Nanobody variants against a Xylella DUF596 domain-containing protein

The target was a DUF596 domain-containing protein from Xylella.

Target sequence: MLTQEQIDIICEGPDYFLESIWFRIGQLYGLSPGQIDHDSFEERKNDLFFLLGKLLDEGQIKIGNHKGNFISGPTAALVEMFRNSFPDSDEKAQAIWFITECPGGIVWVLKGQGEKGQDVYKWWLFKDEK

Starting nanobody, numbered sequentially along the chain: QVQLVETGGGLVQPGGSLRLSCAASGFTSSTLLSGWARQVPGKGLEWVSRIFDGGDTYYQDSVKGRFTISRDNAKSTVYLQMNSLKPEDTAVYYCAKRYSSDGPGTALWGQGTQVTVSS

The predicted pose of the binder on its target:
């Protein structure tokens, strides 16, 4: 079970990729980058989807597609969309799922950070920022 | 068997520059993505920069304008030019490459190279 301190570490990173959340969860299990660990795979997967649900419920993230549009829905449906696509082995999860078959990505909501007090949205998108 | 070897790390003063190189030691022909991640002490692993097969790039906000990713496909090598270095850039830098294949995709990570920015 993730503690709030662990969640803060996982979510503090300066990049906006779902893949980075996955790797940071792995670091809590003592894994090096790219390390395969079959014994912890299901636990790490469960941690990922618990965290996604929590962040969605708290309004810290939204889900977006690869065309730059938000995907709306109840938290459970959005999390299940990712869960149903997620690989069934650590080898596949560590490979390229996050950039090929993943149905979308997380969009970070920086509440009130706009110049006029509006929310700012940070996307993972392929292309670099303009 | 393909392995990634990082070079170019070291100790440098604030404001200095380093160039990291990451060479594949075996044959690869279908690179989908290359990139640099770093492990800052006390923080989680984070992507610094990525370059996709089509040439699109990603840079973390904290390094934009200071770091440049590039590649030489003929040498299966990716580079990270790091200018105007700050103490906050101190980290172990890992190179990563992702390949497209007919089976499960393949991801490779290097062993990491230490960059220390200190006066």
């Amino acid at each position: 079970m993730l503690t709030q301190e662990q969640i803060d570490i996982i979510c503090e990173g300066p990049d906006y990729f779902l893949e980075s959340i996955w790797f940071r969860i792995g670091q809590l299990y003592g894994l090096s980058p790219g390390q395969i660990d079959h014994d912890s795979f299901e636990e790490r997967k469960n941690d990922l989807f618990f965290l996604l649900g929590k962040l969605l419920d708290e309004g810290q993230i939204k889900i977006g597609n690869h065309k730059g549009n938000f995907i709306s829905g109840p938290t459970a449906a959005l999390v299940e969309m990712f869960r149903n696509s997620f690989p069934d082995s650590d080898e596949k999860a560590q490979a390229i799922w996050f950039i090929t078959e993943c149905p979308g990505g997380i969009v970070w909501v920086l509440k009130g950070q706009g110049e006029k007090g509006q929310d700012v949205y940070k996307w993972w998108l392929f292309k670099d920022e303009k | 068997q393909v392995q990634l070897v990082e070079t170019g790390g070291g100790l440098v003063q604030p404001g200095g520059s380093l160039r990291l190189s990451c060479a594949a030691s075996g044959f690869t022909s279908s690179t989908l993505l290359s990139g640099w991640a770093r492990q800052v002490p006390g923080k989680g692993l984070e992507w610094v920069s990525r370059i996709f097969d089509g040439g699109d790039t990603y840079y973390q906000d904290s390094v934009k304008g200071r770091f440049t990713i590039s590649r030489d496909n003929a040498k299966s090598t990716v580079y990270l030019q790091m200018n105007s270095l700050k103490p906050e850039d101190t980290a172990v830098y890992y190179c990563a490459k992702r390949y497209s294949s007919d089976g499960p995709g393949t991801a490779l990570w290097g062993q990491g190279t230490q960059v220390t920015v200190s006066s």

All structures and binding outcomes described here were computed, so experiments might show something different.

1. The edit L33->K, in CDR1, was predicted to be tolerated. Like the leucine, the lysine lay against target I99, presumably using the hydrocarbon part of its side chain, although binder L32 lost contact with target I96 and I99. The starting nanobody remained the best design so far.

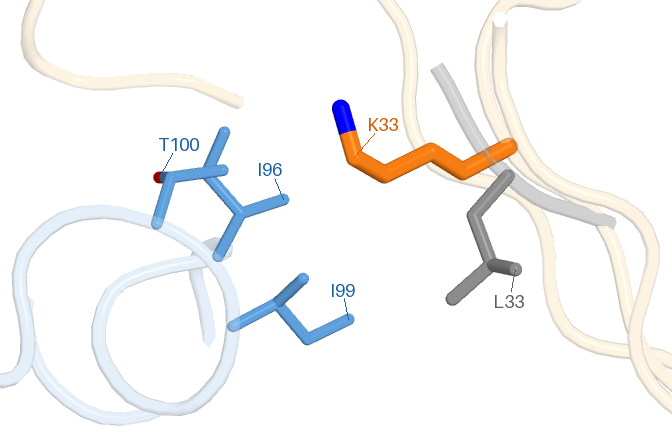
L33->K near target I96, I99 and T100, with the old side chain in gray, the new one in orange and target residues in blue. The close-ups each come from a single predicted structure, whose polar contacts are dashed; the text follows the consensus of the predictions, so the two can differ.

2. With P104->L in CDR3, the candidate was predicted to bind more tightly and became the best design so far. The proline had rested on target K92, whereas the leucine found no lasting partner. Binder L32 also lost target I96, and binder F52 lost target F126, so the contacts did not explain the gain.

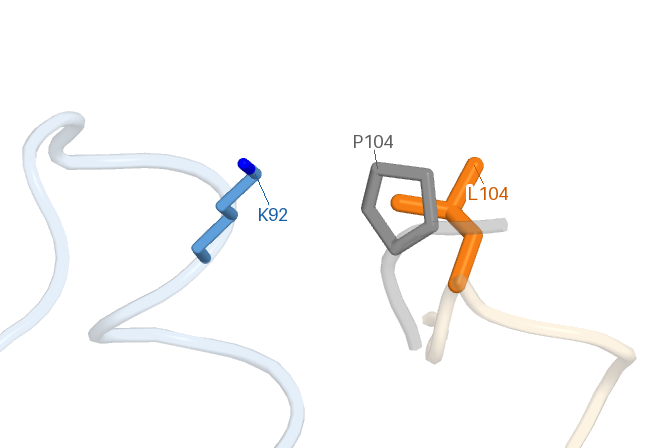
P104->L, shown with target K92.

3. Combining Y58->N in CDR2 with R98->L in CDR3 was predicted to be severely damaging. Binder Y58 had lain against target D15 and F17, while binder R98 had formed a salt bridge with target E19 and touched I99. The candidate could not be placed reliably on the target, leaving its new contacts and each edit's share of the loss unknown. Neither edit was kept.

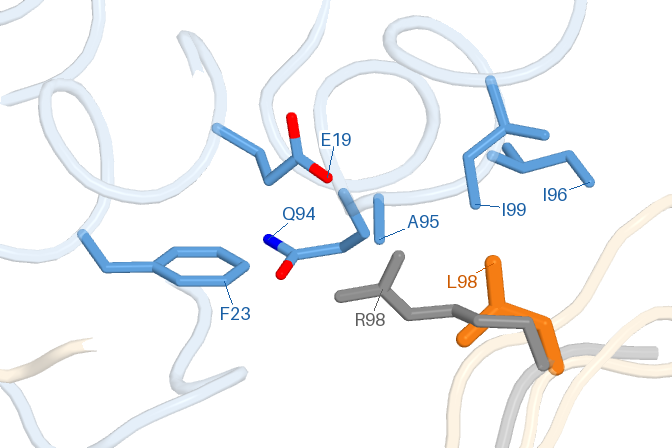
R98->L among target E19, F23, Q94, A95, I96 and I99.

4. On its own, R98->L was expected to reduce affinity and was dropped. The leucine made nonpolar contact with target A95, I96 and I99, and binder D56 gained a salt bridge to target K127, but the arginine's bridge to target E19 was gone. The new contacts apparently could not replace that charge pair. The loss was milder than in candidate 3, suggesting that Y58->N had added harm there.

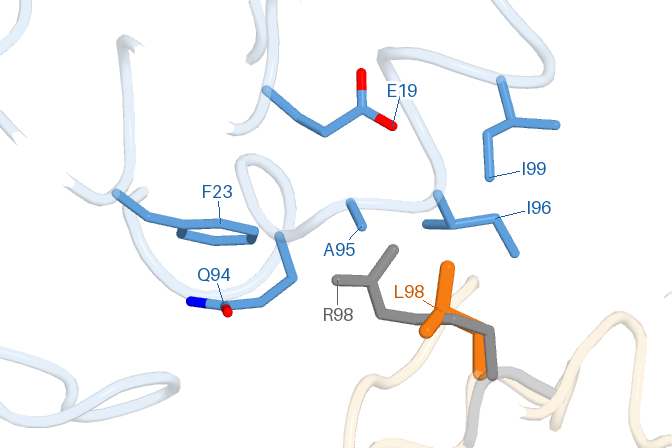
The single edit R98->L, with target E19, A95, I96 and I99.

5. The modelled interface improved with T57->I in CDR2 and D102->S in CDR3, and both were carried forward. Neither position held a consistent contact with the target before or after, though binder L32 regained its contact with target I96. An indirect effect on the loops was plausible, but it could not be assigned to either edit.

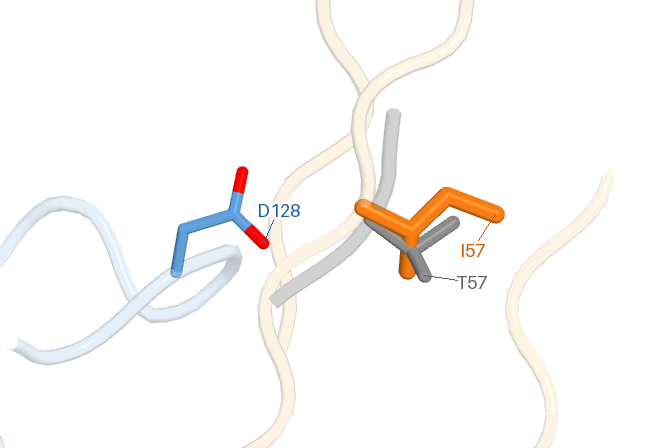
T57->I, shown with target D128.

6. The candidate carrying R50->Q and Y58->F, both in CDR2, was predicted to bind more weakly and was set aside. Glutamine preserved the arginine's contact with target F17 but, being neutral, lost the salt bridge to target E19. Phenylalanine also stayed against target F17, while exchanging the tyrosine's contact with target F126 for one with D15. The missing charge was a likely cause, although the lost tyrosine hydroxyl could also have mattered.

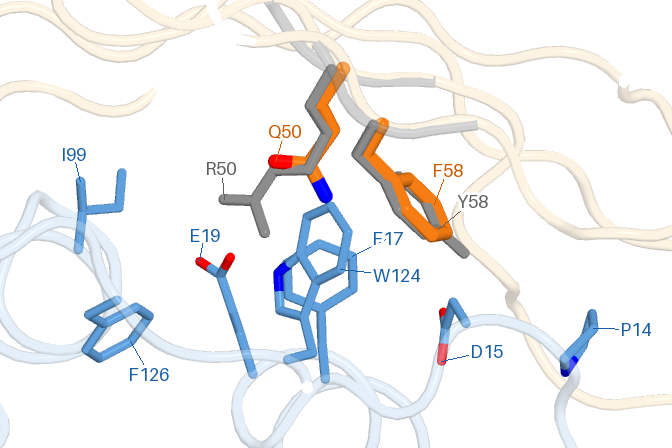
R50->Q and Y58->F, with target D15, F17, E19 and F126.

7. Together, F52->R in CDR2 and T106->G in CDR3 were predicted to be advantageous, giving a new best design so far. Where the phenylalanine had only grazed target I99, the arginine donated a hydrogen bond to its backbone. The threonine had brushed target A95, and the glycine lightly touched both A95 and I96. Binder K64 also gained a salt bridge to target D128. The new polar contacts may have helped, but the two edits were not tested apart.

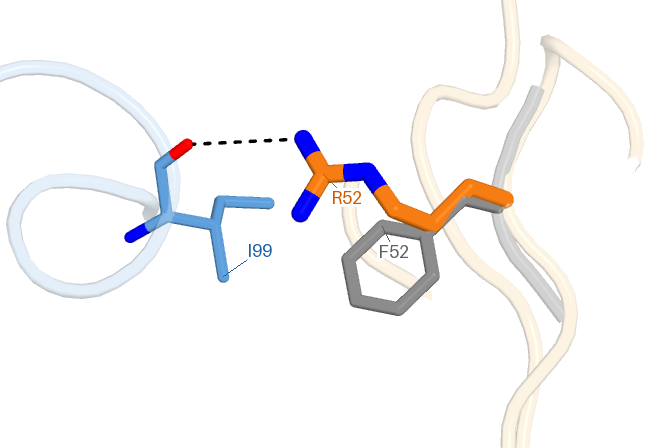
F52->R beside target I99.

8. The edits Y58->M and G106->Y were expected to reduce affinity sharply, and both were discarded. Binder Y58 had sat against target F17 and F126, and binder G106 had just reached target A95 and I96. No dependable binding arrangement emerged for the candidate. Removing a ring at the first site or crowding the second could each have been responsible.

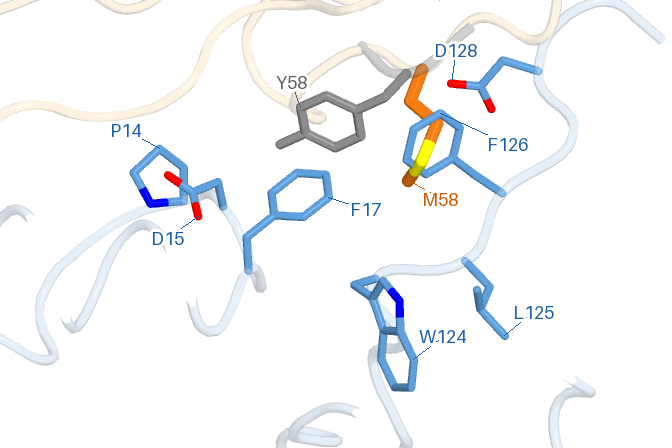
Y58->M laid onto the earlier design's pose, near target D15, F17, W124 and F126.

9. After L33->M, the modelled interface deteriorated, so leucine stayed. Methionine still contacted target I99, and binder R50 gained contact with target F126. However, the hydrogen bond from binder R52 to the target I99 backbone disappeared, as did the salt bridge between binder K64 and target D128. Since lysine had been tolerated here in an earlier background, these indirect changes seemed a better explanation than side-chain length alone.

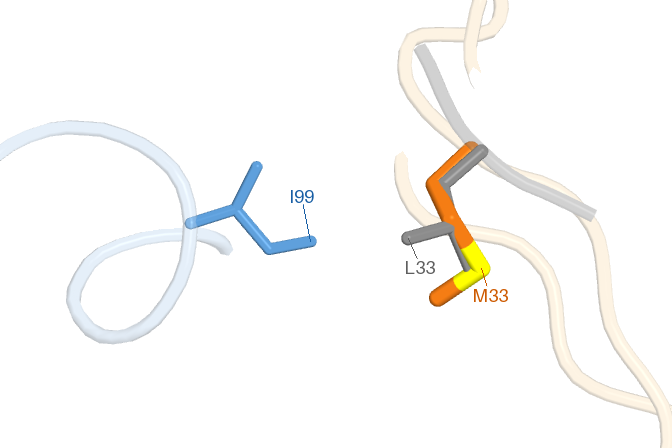
L33->M beside target I99.

10. The single edit Y58->I was predicted to be highly damaging and was not kept. The tyrosine had contacted target F17 and F126, while the isoleucine candidate had no trustworthy placement. Hydrophobic character alone appeared insufficient, perhaps because a branched side chain cannot offer the flat face that suits aromatic neighbours.

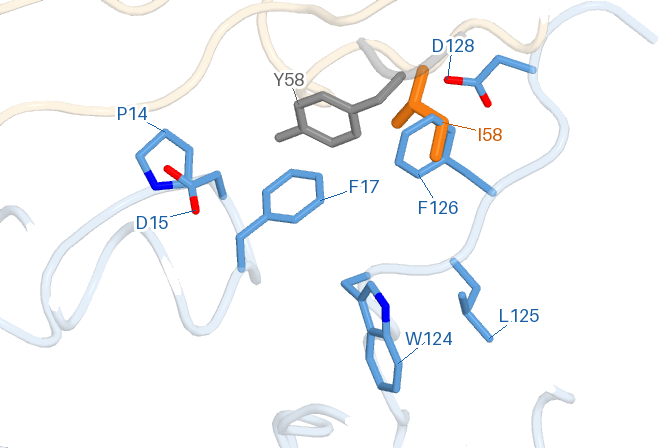
Y58->I superimposed on the earlier design's pose, near target D15, F17, W124 and F126.

11. In CDR3, G105->A was expected to enhance affinity, and this candidate became the best design so far. Glycine had only skimmed target A95 and I96, whereas alanine settled against I96, its methyl group probably filling a small nonpolar gap. Elsewhere, binder W47 gained a hydrogen bond to target E19, and binder K64 lost its salt bridge to target D128.

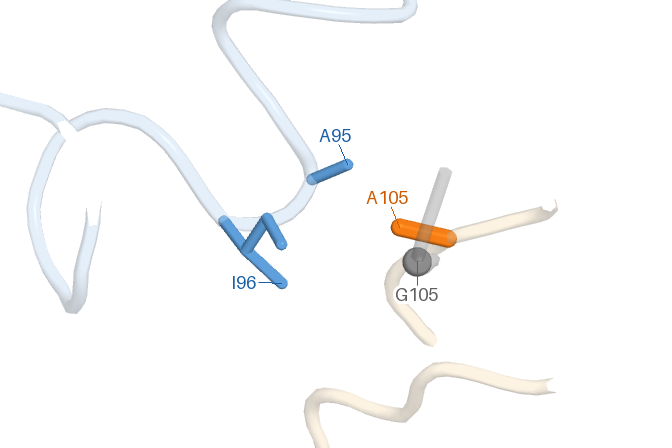
G105->A next to target A95 and I96.

12. With A105->L, the nanobody was predicted to bind more weakly, so alanine was retained. Leucine met the same target residue, I96, and no other contacts changed to explain the decline. One reading was that the site accommodated a methyl group better than a bulkier branch.

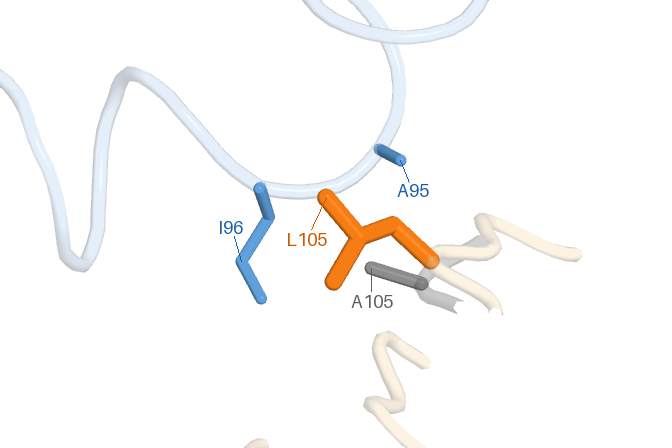
A105->L next to target A95 and I96.

13. The modelled interface deteriorated badly with Y58->M alone, and the edit was rejected. Tyrosine had rested against target F17, but with methionine the complex could not be modelled with confidence. Asparagine, isoleucine and methionine had now all accompanied this result, while the phenylalanine candidate had kept its place on the target. That pattern pointed to a need for an aromatic ring.

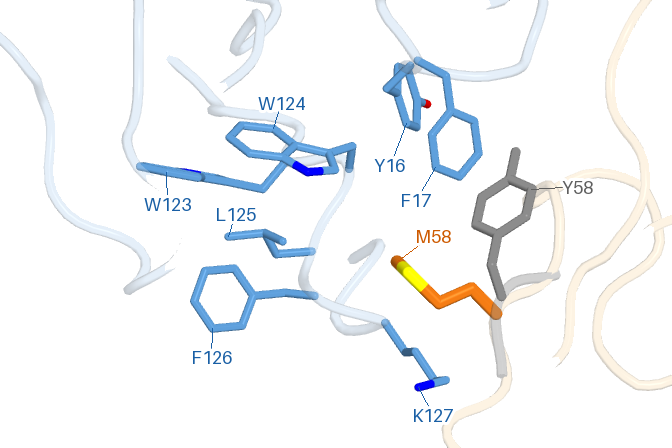
Y58->M overlaid on the earlier design's pose, near target Y16, F17, W124 and F126.

14. The CDR3 edit A107->G left predicted binding about the same, and the best design so far kept its alanine. Both residues made only glancing contact with target Q94 and A95, so the methyl group seemed to contribute little. The hydrogen bond from binder W47 to target E19 and the salt bridge from binder D61 to target K122 were lost without evident cost.

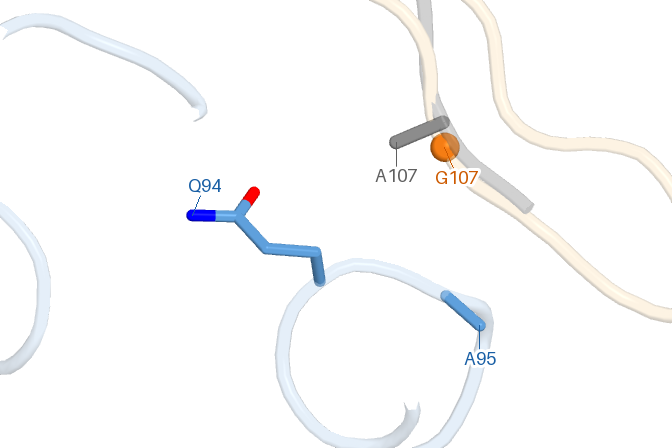
A107->G beside target Q94 and A95.

15. A candidate with R52->W and A107->V was predicted to bind far more weakly and was not adopted. The arginine by now made only faint contact with target I99, whereas tryptophan lay against target F17 and F126. Valine pressed more closely on target Q94 and A95 than alanine had, and binder D61 lost its salt bridge to target K122. Candidate 14 had shed that bridge harmlessly, so added bulk at one or both positions was the likelier cause.

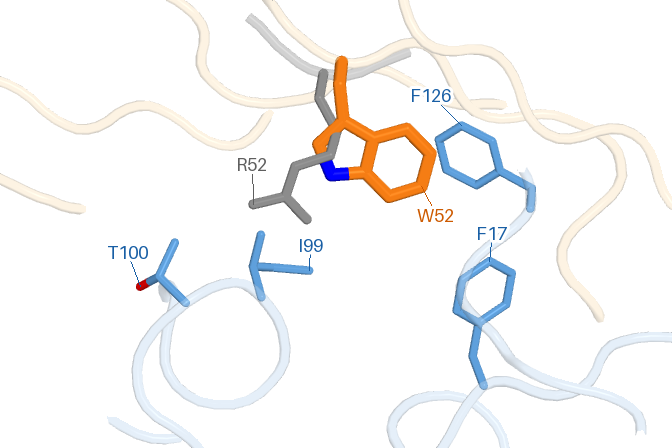
R52->W among target F17, I99, T100 and F126.

The best design overall was candidate 11, which was predicted to bind far more tightly than the start and had a confidently modelled interface. It carried F52->R, T57->I, D102->S, P104->L, G105->A and T106->G.

Final sequence: QVQLVETGGGLVQPGGSLRLSCAASGFTSSTLLSGWARQVPGKGLEWVSRIRDGGDIYYQDSVKGRFTISRDNAKSTVYLQMNSLKPEDTAVYYCAKRYSSSGLAGALWGQGTQVTVSS

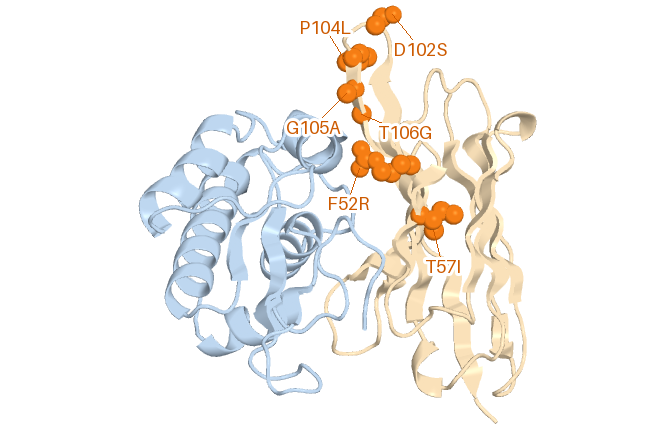
The whole final complex, with the target in pale blue, the binder in pale orange and side chains that differ from the start as orange spheres.

The predictions favored a binder that met target E19 with positive charge, from arginines at positions 50 and 98, with the cleaner evidence for R98. They also favored an aromatic ring at binder position 58 against target F17, and modest nonpolar side chains on the helix bearing target I96 and I99, notably binder A105 and L33. Unedited framework residues supplied much of the remaining interface: binder L45 and W109 covered target F23 and P33, binder W47 contacted target D15, F17, E19 and F23, and binder Q39 hydrogen-bonded to target Q27.

Binder R52 with G106, and I57 with S102, were supported only as pairs, and L104 was favored without an evident contact. The predictions argued against removing either salt bridge to target E19, replacing the ring at binder position 58 with a nonaromatic side chain, using methionine at 33 or leucine at 105, and enlarging 52 and 107 together.